The target is a core-binding (CB) domain-containing protein from Micromonosporaceae.

Target sequence: MSSSPRYEDLFAYLDAVARAGHLKKTSIDLARSTLKRVLEATDVTIDTALNDLDIDRIREQLESLDLKPTTAEAYAGRLRRMVKESREWATGEPLKKAREEKSMIDYPLQLRPGMRLNFTLPADLTAAEVDRIGRFLTALIVEEDETENAAPQAKGEEETED

Starting minibinder: SEAEKRRQRRSIAEQTIYFTLWVIHAKGKVHLAKRDGAPPAELEAAQRELRDEEAAFARFQPEADETLRRQRQ

Backbone model:
């Protein structure tokens, strides 16, 4: 019927979850890539009803394209989860696990003897976020010669070289 | 030259930052794969990526340390 969810609605679901912040960007990007690969590699279309998806058949079709069996299994698993979660979303049920599943990891780093840093970062950093953090940290690099000279010498000399 | 030494030190610091962050990124992928119950082969691929990043960092570190040690002499 016109209210029956279709494959296209999985993309809409992912957009809504991304805006609400319920899933990490890397998980959203991976899910979108999975949906696109299925459309490219199988007989699934954007209009295919979700109730008509045969996920085991989709897995077999992906395997026939020289994808590693483990990759095809991962795509099938993600698709199965998305179908389940999108139906829960469409019925108005809250996404309880996404709301409760923040993962922060502590990364202890000994910078030098007697000095230790502790980074607390999300587990789901993207490559773009890695680059952003890297640029921020690179901007904090202090020129040691300038720092040492500033302590006993005319500290302003090195600053004028902008 | 002193300018060349400063450039080398900054380059080493920058490379160290990015090696560290890519190891962190790979550790995050392993963590998520375990938390989300990924298929065994997906978990194994994430673990291999982490080992590769750790190995790359481990190859970089001694050369960087030697360069910095020579600059002090």
């Amino acid at each position: 019927m016109s209210s029956s969810p279709r494959y296209e609605d999985l993309f809409a679901y992912l957009d809504a979850v991304a805006r609400a912040g319920h899933l990490k960007k890397t998980s959203i990007d991976l899910a979108r890539s999975t949906l696109k690969r299925v459309l490219e590699a199988t007989d699934v279309t954007i209009d295919t009803a979700l109730n008509d998806l045969d996920i085991d058949r989709i897995r077999e079709q992906l395997e026939s394209l020289d994808l590693k069996p483990t990759t095809a299994e991962a795509y099938a698993g993600r698709l199965r989860r998305m179908v389940k979660e999108s139906r829960e979303w469409a019925t108005g049920e809250p996404l309880k696990k996404a709301r409760e599943e923040k993962s922060m990891i502590d990364y202890p780093l000994q910078l030098r003897p007697g000095m230790r840093l502790n980074f607390t970062l999300p587990a789901d950093l993207t490559a773009a976020e890695v680059d952003r953090i890297g640029r921020f940290l690179t901007a904090l690099i202090v020129e040691e010669d300038e720092t040492e000279n500033a302590a006993p010498q005319a500290k302003g000399e090195e600053e004028t070289e902008d | 030259s002193e300018a060349e030494k400063r450039r080398q030190r900054r380059s080493i610091a920058e490379q160290t930052i990015y090696f560290t962050l890519w190891v962190i990124h790979a550790k995050g992928k392993v963590h998520l794969a375990k938390r989300d119950g990924a298929p065994p082969a997906e978990l194994e691929a994430a673990q291999r990526e982490l080992r590769d990043e750790e190995a790359a960092f481990a190859r970089f570190q001694p050369e960087a340390d030697e360069t910095l040690r020579r600059q002090r002499q």

All structures and binding effects described here were predicted by computation, and none was measured in an experiment.

The first design, A13V, reduced predicted binding relative to the starting sequence. Ala13, in the binder's first helix, rested against target Ile141, and valine kept that contact in a shifted pose. Valine branches close to the backbone and suits helices less well than alanine, which may have cost something without adding a partner.

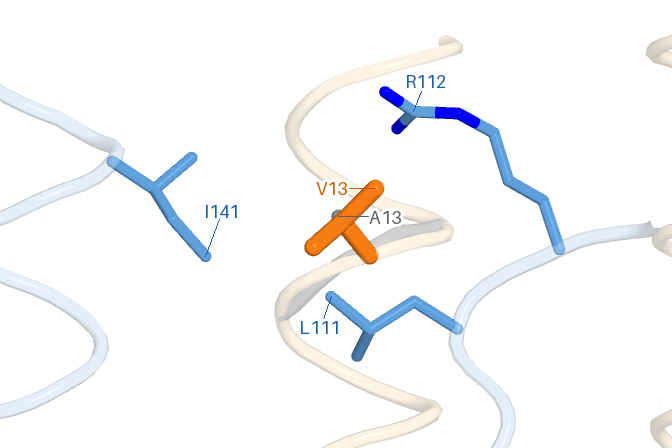
A13V with target Leu111, Arg112 and Ile141, showing the old side chain in gray, the new one in orange and target residues in blue. Each close-up shows one of several predicted models, with close polar atoms joined by dashes; the text follows the consensus of the predictions, so the two can differ.

With A13Y, predicted binding was essentially unchanged. Tyrosine also met target Ile141, so size alone seems not to have been valine's problem. As the pose moved, binder Tyr18 gained a hydrogen bond to the target's Asp131 backbone and binder Leu21 reached target Val130, but the salt bridge from binder Arg10 to target Glu143 disappeared. The starting sequence remained the current lead.

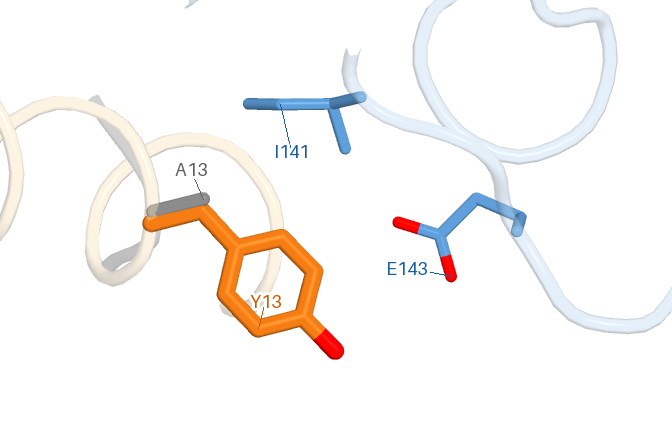
A13Y with target Ile141 and Glu143.

P62A, in the binder's second helix, was predicted to be harmless. Neither residue made steady contact with the target. Replacing a proline often steadies a helix, but here the pose shifted with no evident benefit, and the substitution was not kept.

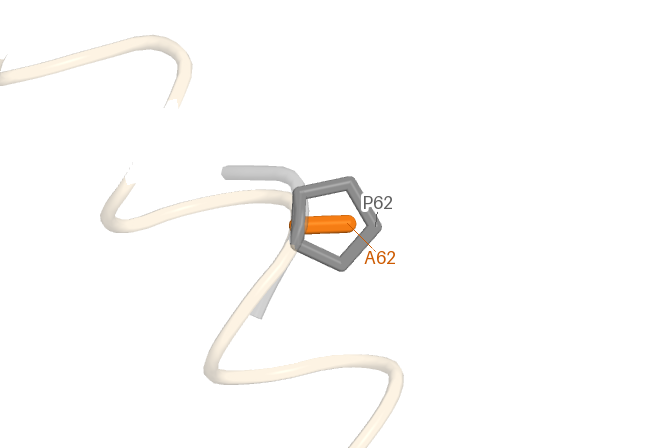
P62A, with no target residue near enough to be drawn.

The pair L21H/L32I underperformed badly in silico. In the first helix, Leu21 had lain against target Ile133, and Leu32 against target Ala123 and Asp124. The new design could not be placed reliably on the target. A polar histidine at a hydrophobic contact is a plausible cause, though isoleucine's different branching could also have contributed.

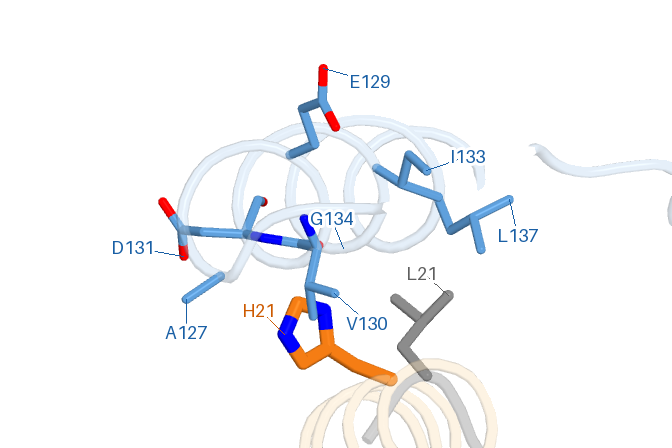
L21H overlaid on the earlier pose, with target residues including Val130, Ile133 and Leu137.

H25K/E63L improved predicted binding and became the current lead. Binder His25 had hydrogen-bonded to the backbone of target Leu125 while touching Leu125, Thr126 and Val130. Lysine gave up the hydrogen bond, but its long chain kept those contacts and its charged tip paired with target Glu85. In the second helix, Glu63 had lacked a steady partner, whereas leucine settled against the nonpolar ring of target Pro69.

The pose also moved, bringing binder Gln8, Gln15 and Phe19 against target Lys68, Ala74 and Glu73, respectively. Both substitutions made chemical sense, and their separate contributions could not be told apart.

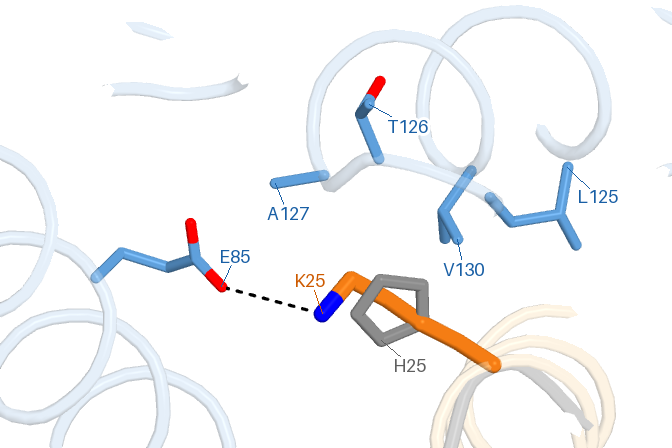
H25K with target Glu85, Leu125, Thr126 and Val130.

Predicted binding fell sharply with K27R/L63E. Arginine lay against target Tyr107 just as Lys27 had, but restoring glutamate at binder position 63 broke the contact with target Pro69. The recently gained contacts of binder Gln8, Gln15 and Phe19 vanished too, although binder Tyr18 picked up a hydrogen bond to target Asp131. This suggested that Leu63 helped hold the binder against the target helix around Pro69, without excluding a cost from Arg27.

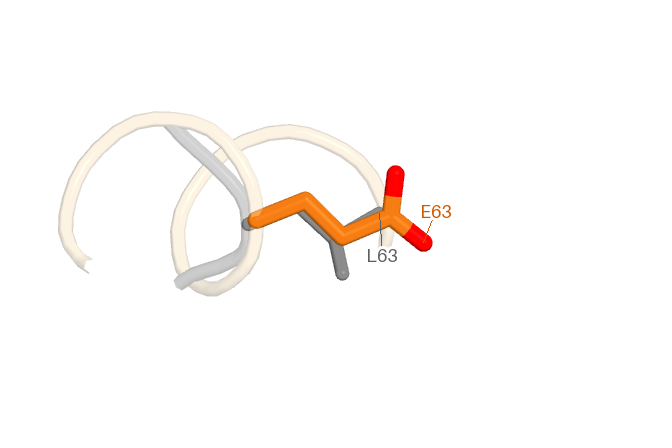
L63E, with no target residue close enough to appear.

D52E left predicted binding about where it was. Asp52, in the binder's second helix, formed a salt bridge with target Lys84, and the longer glutamate did the same. Either acid apparently could reach, and the current lead kept aspartate.

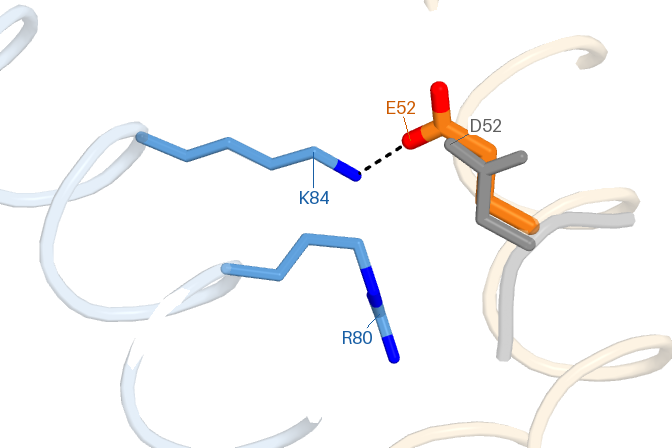
D52E with target Arg80 and Lys84.

D52V was predicted to be harmful. Valine leaned against target Arg80 but could not pair with target Lys84, and binder Phe60 lost touch with target Glu73. Taken with the glutamate result, this suggested that negative charge suited this basic patch better than a small hydrophobic group did.

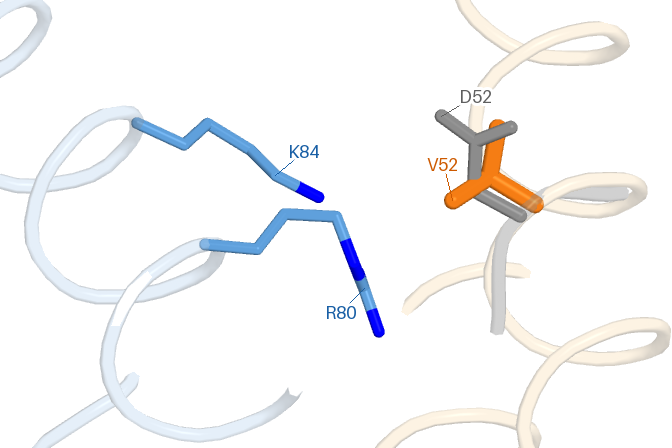
D52V beside target Arg80 and Lys84.

I24E greatly reduced predicted binding. Ile24, in the first helix, had nestled against Tyr107 and Leu121 on the target's strands, with a backbone hydrogen bond to Tyr107. With glutamate, no trustworthy binding arrangement emerged. The likely reason was the cost of pulling a charged group out of water and onto a hydrophobic surface.

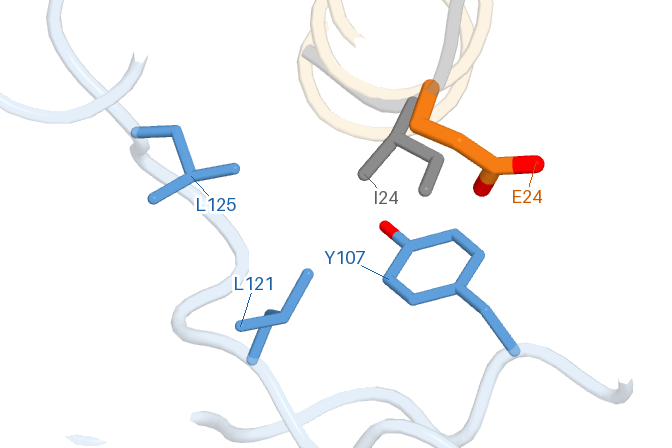
I24E overlaid on the earlier pose, with target Tyr107, Leu121 and Leu125.

Y18F outperformed the current lead by a wide margin in silico and replaced it. Tyr18, in the first helix, had sat over target Gly134 and hydrogen-bonded to the backbone of target Asp131 and Arg135. Phenylalanine lacks the hydroxyl for those bonds, yet its ring lay against Asp131, Gly134 and Arg135, and binder Glu14 gained a salt bridge to Arg135. Glycine leaves an open patch on a helix, and a plain nonpolar ring probably fitted it better. The hydrogen bonds may not have repaid the cost of stripping water from the hydroxyl.

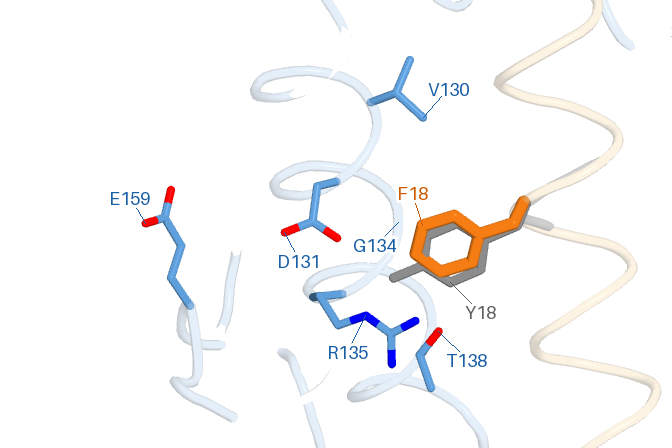
Y18F with target residues including Asp131, Gly134 and Arg135.

W22L/L63E was predicted to be very harmful. The large ring of Trp22, in the first helix, had spanned separate target helices, touching Arg81 and Glu85 as well as Ala127 and Val130. Leucine only grazed Val130, and Glu63 again failed to engage target Pro69. In the shifted pose, binder Gln8 and Gln15 lost their contacts and binder Glu14 its salt bridge. Since L63E had already appeared in a design with a large predicted loss, the damage could not be assigned to W22L alone.

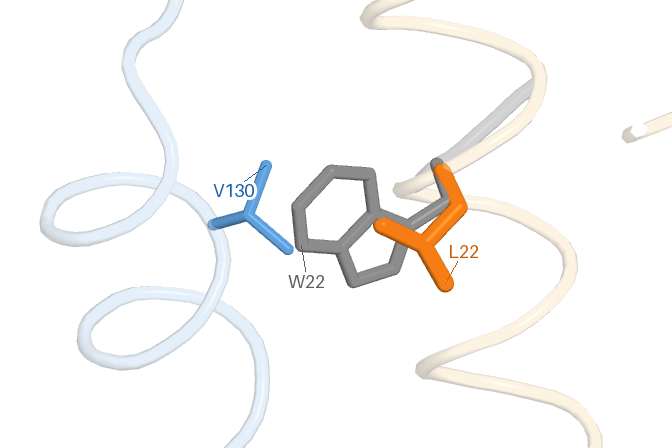
W22L with target Val130.

T67I underperformed in silico. Thr67, in the binder's second helix, only brushed target Thr70, while isoleucine made fuller contact with it. The contacts did not explain the result, and closer packing was evidently no guarantee of a better prediction.

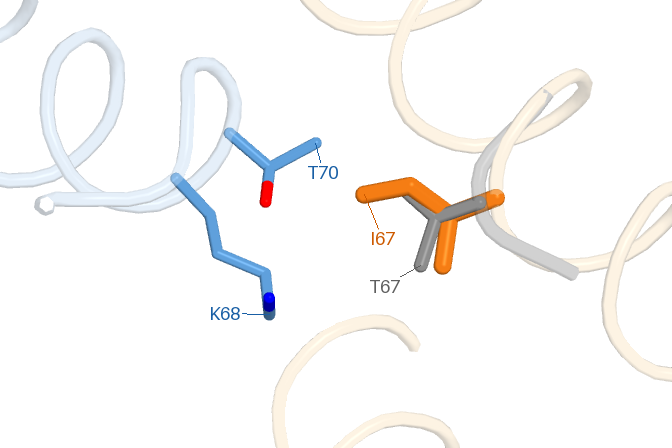
T67I with target Lys68 and Thr70.

E49N/D52Y brought a large drop in predicted binding. In the current lead, second-helix residues Glu49 and Asp52 lay against target Lys84 and Arg80, respectively, and neither replacement kept a steady contact. The pose shifted, giving binder Arg9 a salt bridge to target Glu143 but undoing the contacts of binder Gln8 and Gln15 and the Glu14 salt bridge. Removing both acids probably weakened the attraction to this basic surface, though tyrosine's bulk may also have mattered.

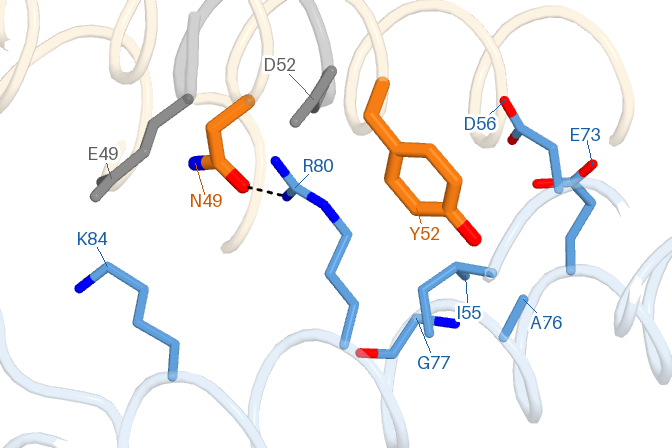
E49N/D52Y with target residues including Glu73, Arg80 and Lys84.

On its own, E49R also reduced predicted binding steeply. Binder Glu49 sat near the like-charged target Glu88, so reversing its charge might have seemed attractive. However, arginine found no lasting partner, the contact with target Lys84 was lost, and binder Gln8, Glu14 and Gln15 again let go as the pose moved. The wider positive patch of target Arg80, Arg81 and Lys84 probably counted for more than the nearby acid.

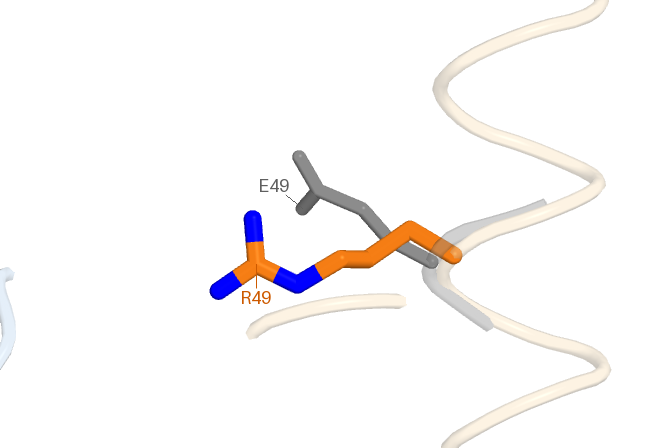
E49R, with no target residue within drawing range.

F19Y was predicted to be strongly harmful. Phe19, in the first helix, had fitted against target Glu73 and Ala74, which tyrosine scarcely reached. Binder Gln15 also lost target Ala74, and binder Trp22 lost target Glu85 and Ala127. The added hydroxyl seemed too bulky or too polar for the site, loosening neighboring contacts as well.

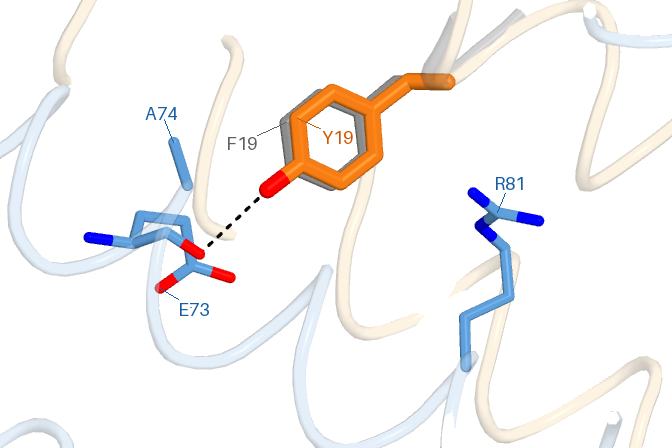
F19Y with target Glu73, Ala74 and Arg81.

The combination F19Y/K25L fell far short of the current lead in silico. Binder Tyr19 now had no steady contact at all. Leucine preserved the contacts of Lys25 with target Leu125, Thr126 and Val130, but could not form its salt bridge to target Glu85. The pose shifted, separating binder Gln8, Gln15 and Trp22 from target Lys68, Ala74 and Glu85, respectively. F19Y alone had caused a large predicted loss, so the value of the lysine's charge remained uncertain.

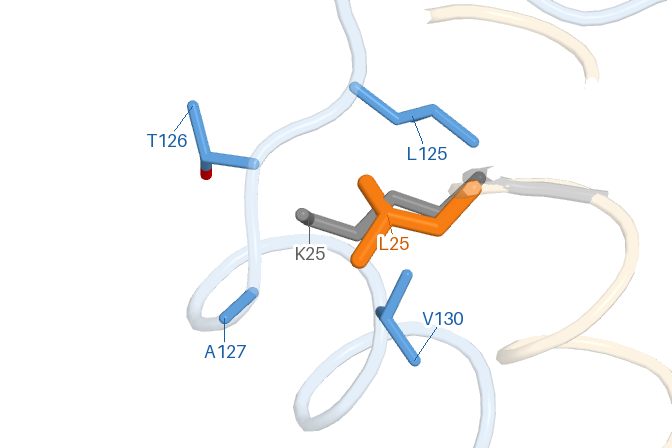
K25L with target Leu125, Thr126, Ala127 and Val130.

With F18H, predicted binding was much reduced. Histidine still covered target Gly134 but lost phenylalanine's contacts with target Asp131 and Arg135. Binder Ile17 also parted from target Ile141, and binder Arg35 lost its hydrogen bond to target Ser103. Alongside the tyrosine result, this suggested that aromaticity was not enough and that the ring did best without polar groups.

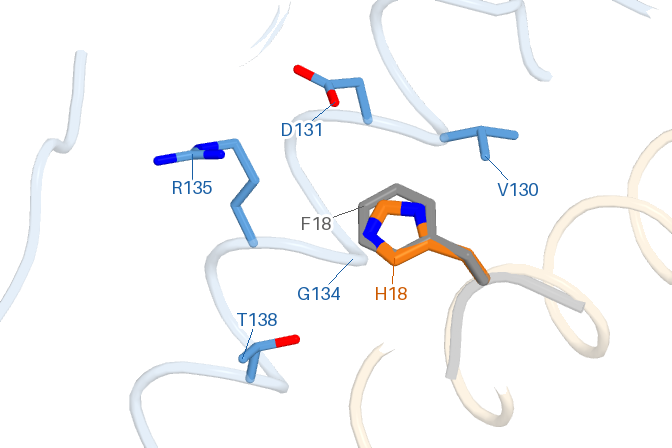
F18H with target residues including Asp131, Gly134 and Arg135.

The best design overall carried Y18F/H25K/E63L. It far outperformed the starting sequence in silico, and its interface was predicted with confidence.

Final minibinder: SEAEKRRQRRSIAEQTIFFTLWVIKAKGKVHLAKRDGAPPAELEAAQRELRDEEAAFARFQPLADETLRRQRQ

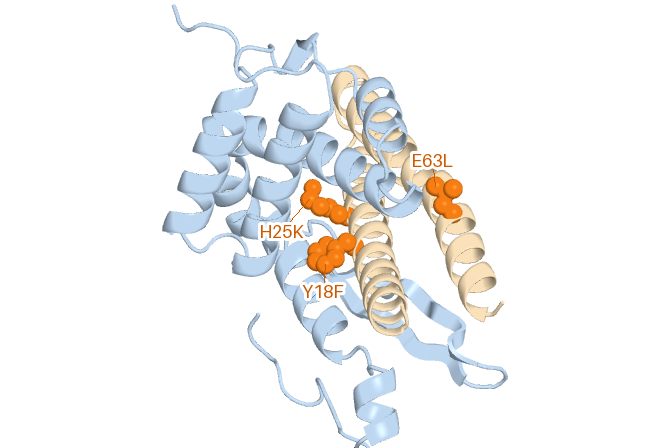
The whole final complex, with the target in pale blue, the binder in pale orange and side chains that differ from the start as orange spheres.

The predictions favor a binder whose first helix presents a largely hydrophobic face to this target. The clearest preferences were phenylalanine at binder position 18, over target Gly134, phenylalanine at 19, against target Glu73 and Ala74, and a nonpolar residue such as isoleucine at 24, against target Tyr107 and Leu121. Binder Leu21 near target Ile133, Trp22 between the target helices and Leu63 against target Pro69 also look worth keeping, although they were changed only in pairs. The same caution applies to binder Lys25, which combined nonpolar contact with a salt bridge to target Glu85.

Around that core, the predictions favor matching charges: glutamate at binder position 49 and either acid at 52, facing the target's Arg80 and Lys84, with binder Glu14 paired to target Arg135. They argue against polar rings at binder positions 18 and 19, an acid at 24, arginine at 49, valine at 13 or 52, and isoleucine at 67. In these models, a well-fitted nonpolar side chain could be worth more than a hydrogen bond, and a lone new contact did not ensure a gain.